# A nanobody against a Solirubrobacter oxidase-domain protein

The target, a pyridoxamine 5'-phosphate oxidase N-terminal domain-containing protein from Solirubrobacter: MTSLRDLADESFVSLTTFRRSGEGVPTTVWVTADPDGDGLVVMTIDGSGKVKRVRGNPRVTLRPCGRLGKVDDDAPTVEATARVGAFTDRIEQAFKDAYGAEYHVIRGVERLTSDKQRVALHLTAA

The starting nanobody: QVQLQESGGGLVQAGGSLRLSCAASGNTYSIKKLGWYRQAPGKEREFVAAISRRGYTEYADSVKGRFTISRDNAKNTVYLQMNSLKPEDTAVYYCASILGAYWGQGTQVTVSS

Predicted starting complex, target first:
């Protein structure tokens, strides 16, 4: 059985956030172990759809996925609760430690696609 | 601070098999997913297969069913078992982290008809 914390070992995770209608919206995210708790943290951009949805409904699900977001039919689904928080220096260091030099690739992609502020989603087991 | 070392390449007849190895050393905790890319002469580098630390695999469509990626976490080594090889599999095969920050030197695989 896959726990929430086990997903810290994945490079990519499919995060499903929910509209008020109940419709699930999957997005591909980068994750690591939350330095401030027992769960995971996601690096994302303030004002994104996933952040807006989490503020309205903190229930999320997570599945491991490939580099293009593909989720295998038999991939586990993990239930979690998300809250939006600041992208602190401590969280940035956790991503640097977890991704090593690949963190620079992540930052380069982010800069090419957005000039908005980073935020964190803190995920705890449901 | 991470080094990737490939081995196992060579010349093989069509229909044959080879097993490539990629040994990782250094700060290996910073590599969540390792994989294989290949580049044939005059072509762009293409993804072949990758495996995460927990064993989650992904494959390019062109190699599904013929290639199997595996890892031995105790040895920090990833393997690519290549079966039913075709001349079109001829390329330099590179071990790499999935986001491309770390690359090995490459190993030549040549499949003759």
């Amino acid at each position: 059985m896959t726990s929430l914390r086990d997903l810290a070992d994945e490079s990519f995770v499919s995060l499903t956030t929910f509209r008020r209608s109940g419709e699930g919206v999957p997005t591909t995210v980068w994750v690591t172990a939350d330095p401030d708790g027992d769960g995971l943290v996601v690096m994302t951009i303030d004002g994104s759809g996933k952040v807006k949805r989490v503020r309205g409904n903190p229930r999320v699900t997570l599945r491991p996925c490939g580099r293009l977001g593909k989720v295998d039919d038999d991939a586990p689904t993990v239930e979690a609760t998300a809250r939006v928080g600041a992208f602190t220096d401590r969280i940035e260091q956790a991503f640097k430690d977890a991704y090593g030099a690949e963190y620079h690739v992540i930052r380069g992609v982010e800069r090419l696609t957005s000039d908005k502020q980073r935020v964190a989603l803190h995920l705890t087991a449901a | 601070q991470v080094q990737l070392q490939e081995s196992g390449g060579g010349l093989v007849q069509a229909g044959g098999s080879l097993r490539l190895s990629c040994a990782a050393s250094g700060n290996t905790y910073s590599i969540k997913k390792l994989g294989w890319y290949r580049q044939a002469p005059g072509k762009e580098r293409e993804f072949v297969a990758a495996i995460s630390r927990r064993g989650y695999t992904e494959y390019a469509d062109s190699v599904k069913g013929r290639f199997t990626i595996s890892r031995d976490n105790a040895k920090n080594t990833v393997y690519l078992q290549m079966n039913s090889l075709k001349p079109e599999d001829t390329a330099v095969y590179y071990c790499a982290s999935i986001l491309g920050a770390y690359w090995g030197q490459g190993t030549q695989v040549t499949v003759s008809s």

The target site includes an acidic stretch (Asp6, Asp9, Glu10) leading to Phe12, a loop running from Cys65 to Asp72, and a helical patch bearing Glu102, Val105 and Ile106. All structures and outcomes here are computed, and none has been confirmed by experiment.

Numbering is sequential along each chain rather than by an antibody scheme. Mutations are always in the binder, and each variant is built on the running best, initially the starting nanobody.

## CDR3 and its partners in CDR1 and CDR2

Problem: Should Glu58→Asn with Ala101→Tyr and Tyr102→Trp be considered a predicted downgrade?

Solution: Yes, a large one. Binder Glu58 hydrogen-bonds to the backbone of target Arg67, while binder Ala101 and Tyr102 rest on target Ala101. The variant cannot be placed reliably. Shorter reach at 58 or bulkier rings in CDR3 could be responsible.

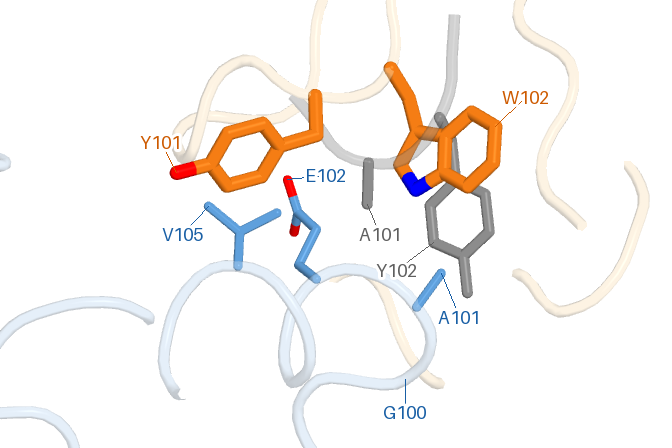
Ala101→Tyr and Tyr102→Trp near target Ala101 and Glu102, with old side chains gray, new ones orange and target residues blue. In every panel, a dashed line is a polar contact in that particular model; the text goes by what most predictions agree on, which may be fewer bonds.

Problem: Good or bad for predicted binding: Thr57→Arg with Ser97→Arg?

Solution: Very bad. Binder Thr57 only grazes target Asp72, but Ser97 hydrogen-bonds to target Glu102. Arginine complements both acids in charge, yet no dependable pose emerges, perhaps because it is too long.

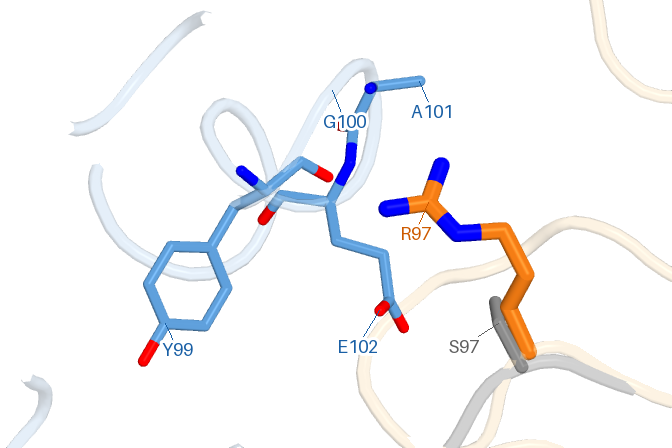
Ser97→Arg, laid onto the earlier pose, near target Tyr99 and Glu102.

Problem: Indicate whether Ser52→Asp with Leu99→Phe and Tyr102→Glu raises, lowers or preserves predicted binding.

Solution: Lowers it sharply. Binder Ser52 hydrogen-bonds to target Glu10, and Leu99 nestles among target Phe12, Val105 and Ile106. The new pose is uncertain, but two added acids near target glutamates could be repelled, and phenylalanine may fit poorly.

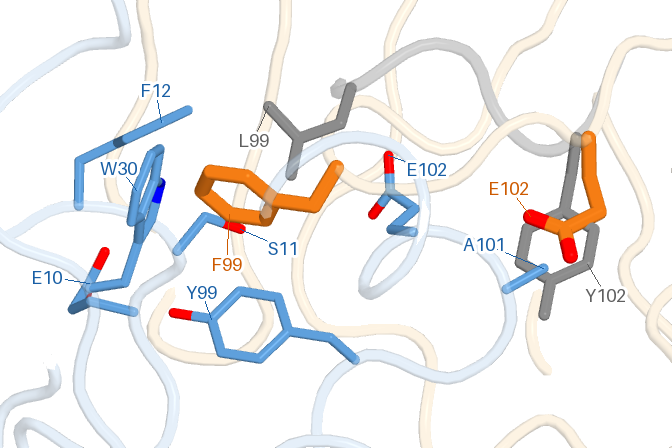
Leu99→Phe and Tyr102→Glu, laid onto the earlier pose, near target Phe12, Trp30 and Glu102.

Problem: Describe the change in predicted affinity from Lys32→Arg with Ile98→Leu.

Solution: Predicted affinity falls steeply. Binder Lys32 hydrogen-bonds to target Tyr99 and the backbones of Ala8, Glu10 and Val31, while Ile98 lies against target Phe12 and Arg67. Arginine's broad tip may not suit that network, though the pose is unresolved and leucine may contribute.

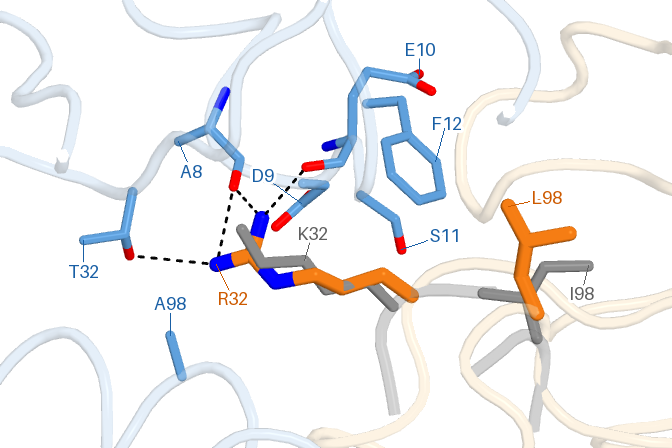
Lys32→Arg and Ile98→Leu near target Ala8, Glu10 and Phe12.

Problem: True or false: Ser52→Lys changes predicted binding very little.

Solution: False; it deteriorates greatly. Lysine could in principle pair with target Glu10, serine's hydrogen-bond partner, but this mutation alone leaves no credible complex. Fit probably matters more here than opposite charge.

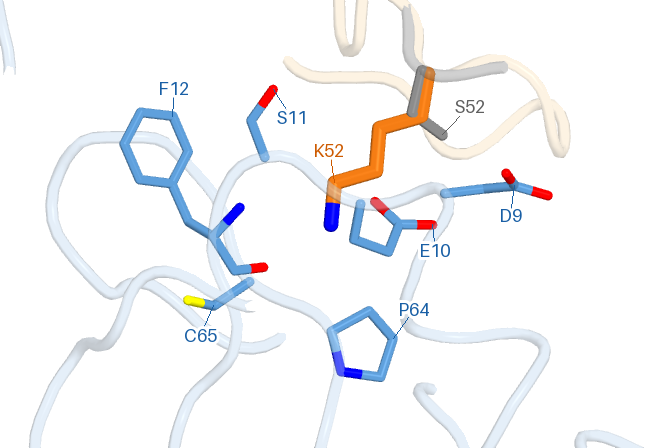
Ser52→Lys, laid onto the earlier pose, near target Glu10 and Cys65.

Problem: What is your verdict on Ser52→Thr with Gly100→Ile and Ala101→Thr: a predicted help, a hindrance or neither?

Solution: A major hindrance. Threonine keeps a hydroxyl for target Glu10 but adds a branch. Binder Gly100 bonds through its backbone to target Glu102, beside the contact made by binder Ala101, and isoleucine could restrict that backbone. With no trustworthy pose, the cause stays open.

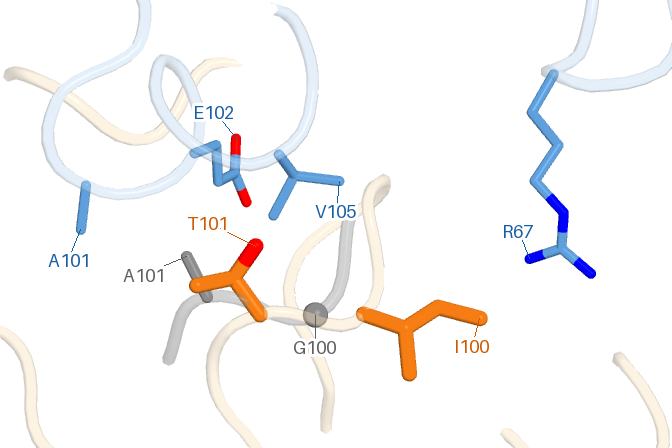
Ala101→Thr and Gly100→Ile near target Ala101, Glu102 and Val105.

Problem: Is Tyr56→Arg with Leu99→Gln a predicted downgrade from the running best?

Solution: Yes. Binder Tyr56 lies against target Cys65 and Asp72, and Leu99 covers the nonpolar patch at target Phe12. The variant's placement is doubtful, but a flexible cation and a polar amide may replace that packing poorly.

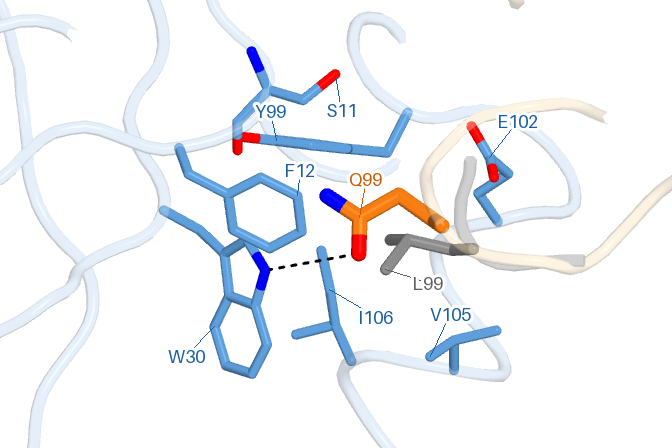
Leu99→Gln near target Phe12, Val105 and Ile106.

Problem: Is Ser52→His with Leu99→His and Tyr102→Leu good or bad for predicted binding?

Solution: Decidedly bad. Polar rings replace both the small hydroxyl at target Glu10 and the aliphatic contact at target Phe12. Leucine also lacks the hydrogen-bonding group of binder Tyr102, which bonds to target Ala101's backbone. No firm pose separates these effects.

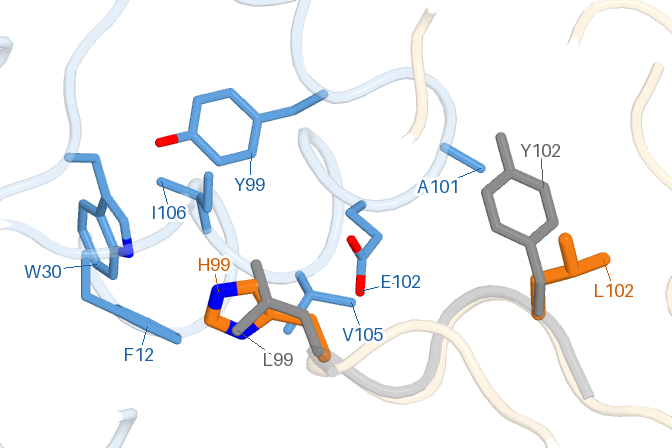
Leu99→His and Tyr102→Leu, laid onto the earlier pose, near target Phe12, Ala101 and Val105.

Problem: Does Ser52→Gly with Tyr56→Leu and Gly100→Asn raise, lower or preserve predicted binding?

Solution: Lowers it greatly, leaving the pose unsettled. The binder gives up its hydroxyl for target Glu10, its ring against target Cys65 and some backbone freedom beside target Glu102. Any of these losses could matter.

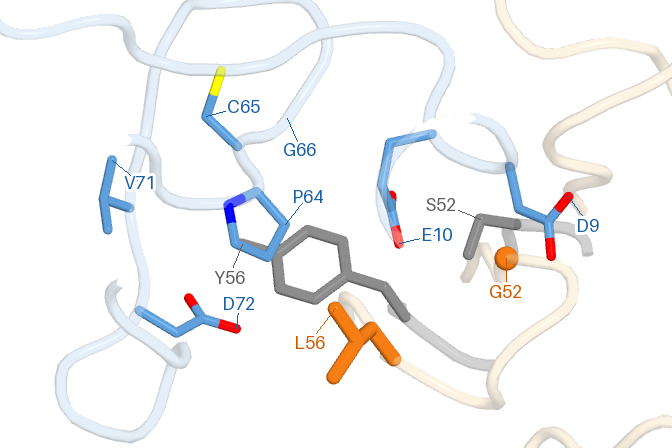
Tyr56→Leu and Ser52→Gly near target Glu10, Cys65 and Asp72.

## CDR1 and accompanying positions

Problem: How does predicted affinity respond to Tyr29→Ser with Lys33→Gly and Ile98→Gly?

Solution: It falls a long way, and no convincing complex forms. Binder Tyr29 only brushes target Ala98, and Lys33 brushes target Ser11, Cys65 and Gly66. Ile98 has firmer contacts, with target Phe12 and Arg67, so its loss is a plausible but unproven cause.

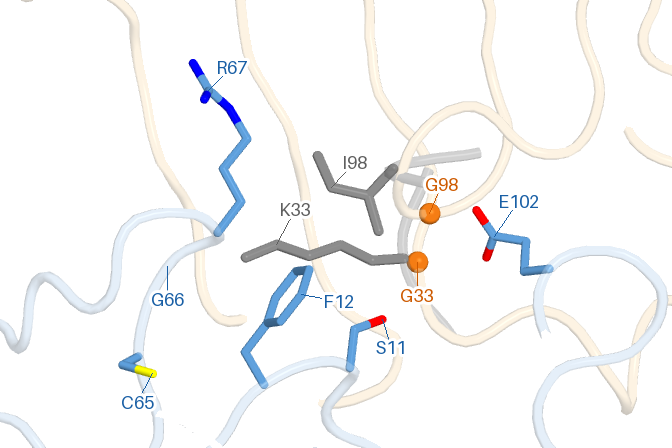
Ile98→Gly and Lys33→Gly, laid onto the earlier pose, near target Ser11, Phe12 and Arg67.

Problem: True or false: Ser30→Trp makes little difference to predicted binding.

Solution: False; it deteriorates. Binder Ser30 skims target Asp97 through Gly100. The tryptophan variant has no reliable pose, which suggests that light contact need not mean room for a large ring.

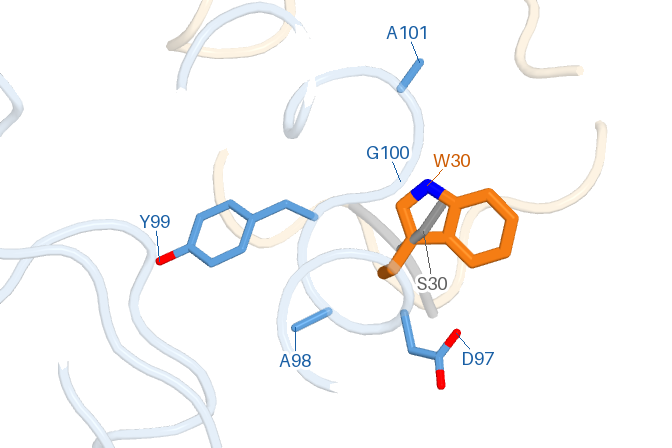
Ser30→Trp near target Asp97, Ala98 and Tyr99.

Problem: Is Ser30→Arg with Tyr56→Ile and Ser97→Asp a predicted help, a hindrance or neither?

Solution: A severe hindrance. Aspartate puts a negative charge where binder Ser97 bonds to target Glu102. Binder position 30 also grows, and 56 loses its ring against target Cys65. Repulsion, crowding and lost packing are all possible, since the new arrangement is unclear.

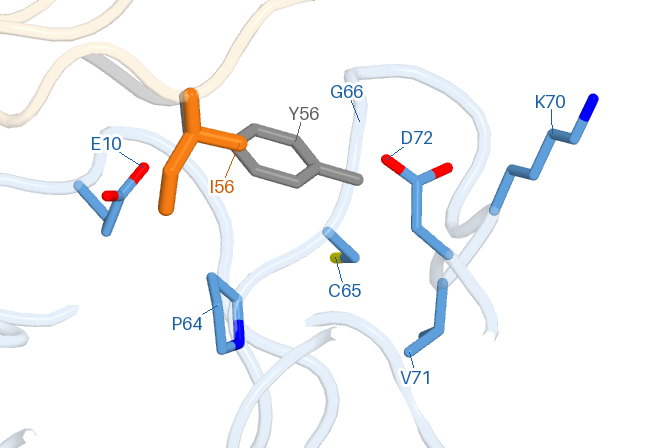
Tyr56→Ile, laid onto the earlier pose, near target Cys65 and Asp72.

## The acidic stretch and the Phe12 surface

Problem: Should Arg53→Glu with Arg54→Lys and Ile98→Val count as a predicted downgrade?

Solution: Yes. Binder Arg53 and Arg54 form salt bridges with target Asp9 and Asp6, respectively. Lysine keeps the charge and valine trims the contact with target Phe12, whereas glutamate would face a like charge. That reversal is the natural suspect, though the pose is indeterminate.

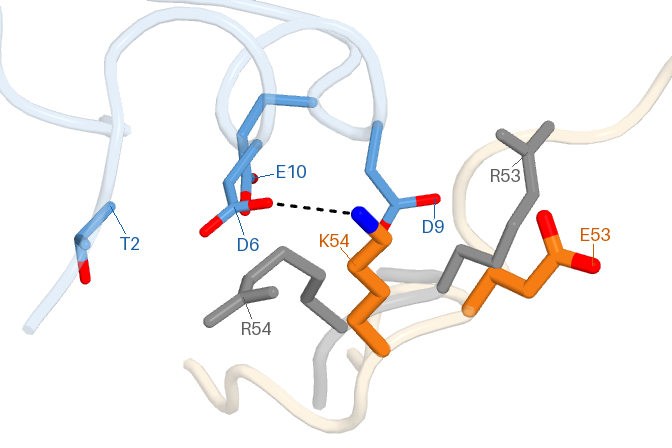
Arg54→Lys and Arg53→Glu near target Asp6, Asp9 and Glu10.

Problem: Good or bad for predicted binding: Tyr29→Arg with Arg54→Gly and Ala101→Val?

Solution: Very good, and this variant becomes the running best. Binder Gly54 gives up the salt bridge to target Asp6 but forms a backbone-to-backbone hydrogen bond with target Asp9. Val101 keeps alanine's contacts with target Ala101 and Glu102, and Arg29, like tyrosine, only grazes target Ala98.

Elsewhere, binder Lys33 gains packing on target Phe12 and Tyr56 bonds to target Asp72's backbone, while Tyr102 loses its hydrogen bond. Glycine may let CDR2 settle closer, but no mutation can be credited alone.

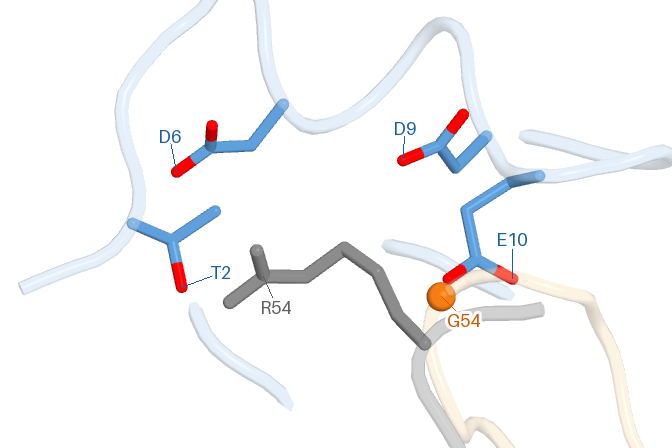
Arg54→Gly near target Asp6, Asp9 and Glu10.

Problem: Indicate whether Ile98→Arg with Tyr102→Leu raises, lowers or preserves predicted binding.

Solution: Raises it, and both mutations carry forward. Binder Arg98 retains isoleucine's packing on target Phe12 and Arg67, despite the latter's like charge, and adds a backbone hydrogen bond to target Glu102. Its long hydrocarbon stem may stand in for isoleucine. Leu102 has only faint contact with target Ala101, and binder Leu99 trades target Ile106 for Arg67. These mixed changes do not fully explain the gain.

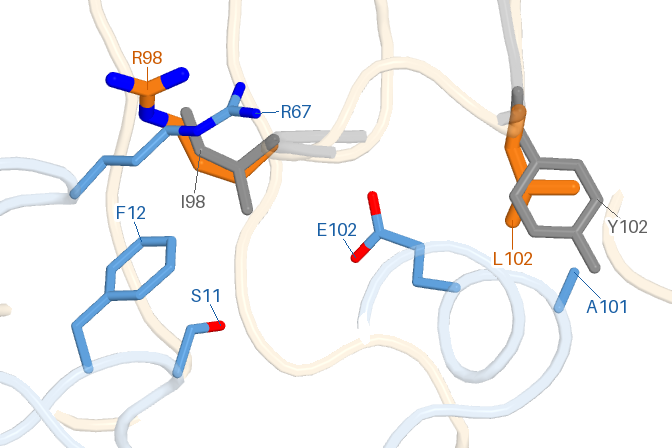
Ile98→Arg and Tyr102→Leu near target Phe12, Arg67, Ala101 and Glu102.

Problem: Describe the change in predicted affinity from Arg98→Gly.

Solution: Predicted affinity falls, so arginine stays. Glycine keeps the backbone bond to target Glu102 but loses the packing on target Phe12 and Arg67. Binder Leu99 also leaves target Arg67, and Tyr56 loses its bond to target Asp72's backbone. The side chain's packing appears to outweigh any charge repulsion.

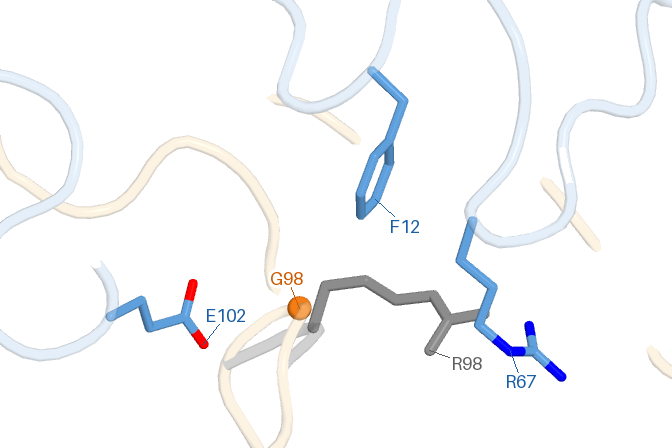
Arg98→Gly near target Phe12, Arg67 and Glu102.

Problem: True or false: Lys33→Gly changes predicted binding very little.

Solution: False; it improves, giving a new running best. Binder Lys33 rests on target Ser11 and Phe12, whereas glycine scarcely reaches Ser11. Binder Lys32 now bonds through its backbone to target Ser11, though it loses its bond to Glu10's backbone and its packing on Ala98. Binder Arg53 gains a backbone bond to target Asp9 and Tyr56 a bond to target Asp72, while Arg98 stops packing on target Arg67.

Removing the side chain may let its neighbors seat better. The same mutation appeared in an earlier losing variant, so a combination's result need not apply to each member.

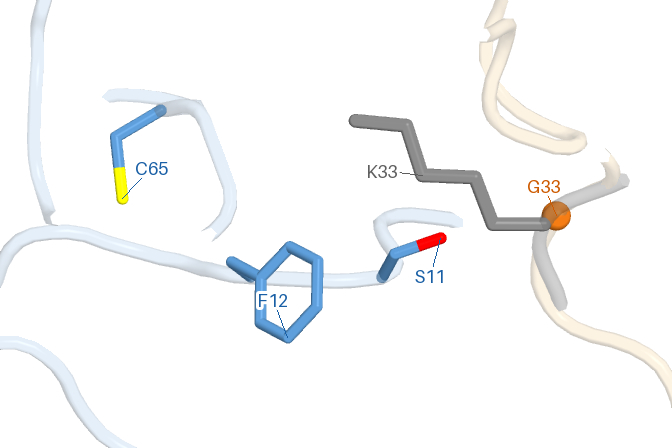
Lys33→Gly near target Ser11, Phe12 and Cys65.

Problem: What is your verdict on Gly54→Arg with Arg98→Gly and Val101→Ser: a predicted help, a hindrance or neither?

Solution: A large hindrance, with no secure pose. Arginine may disturb binder Gly54's backbone bond to target Asp9, glycine removes the packing on target Phe12, and serine offers less nonpolar surface to target Ala101. Only Arg98→Gly has also lost on its own.

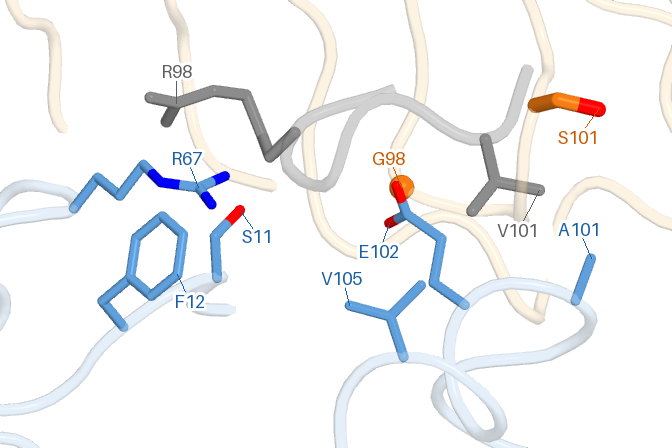
Arg98→Gly and Val101→Ser, laid onto the earlier pose, near target Phe12, Arg67 and Glu102.

## What the target wants

The overall best carries Tyr29→Arg, Lys33→Gly, Arg54→Gly, Ile98→Arg, Ala101→Val and Tyr102→Leu. Its interface is modelled with confidence, and its predicted binding is far better than the starting nanobody's.

Its sequence: QVQLQESGGGLVQAGGSLRLSCAASGNTRSIKGLGWYRQAPGKEREFVAAISRGGYTEYADSVKGRFTISRDNAKNTVYLQMNSLKPEDTAVYYCASRLGVLWGQGTQVTVSS

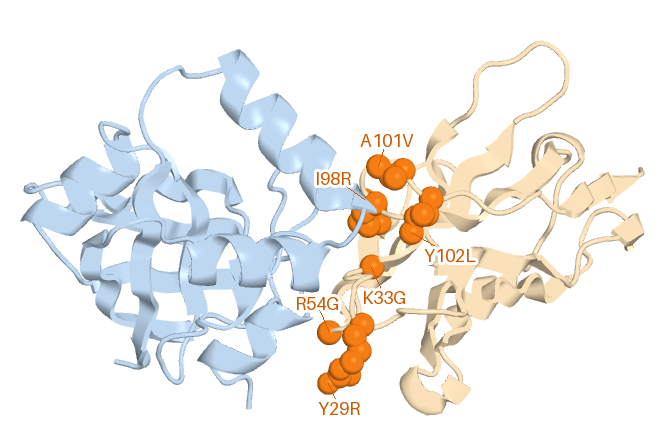
The whole final complex, with the target pale blue, the binder pale orange and side chains that differ from the start as orange spheres.

Along the target's acidic stretch, the predictions favor close hydrogen bonding: binder Lys32 reaching the target backbone and Tyr99, a small hydroxyl at 52 for target Glu10, and Arg53 paired with target Asp9. Glycine is favored at 33 and, as part of a group of mutations, at 54. On the neighboring target loop, binder Tyr56 supplies a ring and hydroxyl around Asp72, and Glu58 reaches Arg67's backbone.

In CDR3, the predictions favor a substantial side chain at 98 against target Phe12, leucine at 99 on the nonpolar patch, and a compact valine at 101. Binder Ser97 and the backbones of Leu99 and Gly100 hold target Glu102.

The predictions argue most directly against tryptophan at binder position 30, lysine at 52 and glycine at 98, each tested alone. Acids facing target acids, and replacements for binder Lys32, Tyr56, Ser97, Leu99 or Gly100, also fare poorly, but only in combinations, so those warnings are less certain.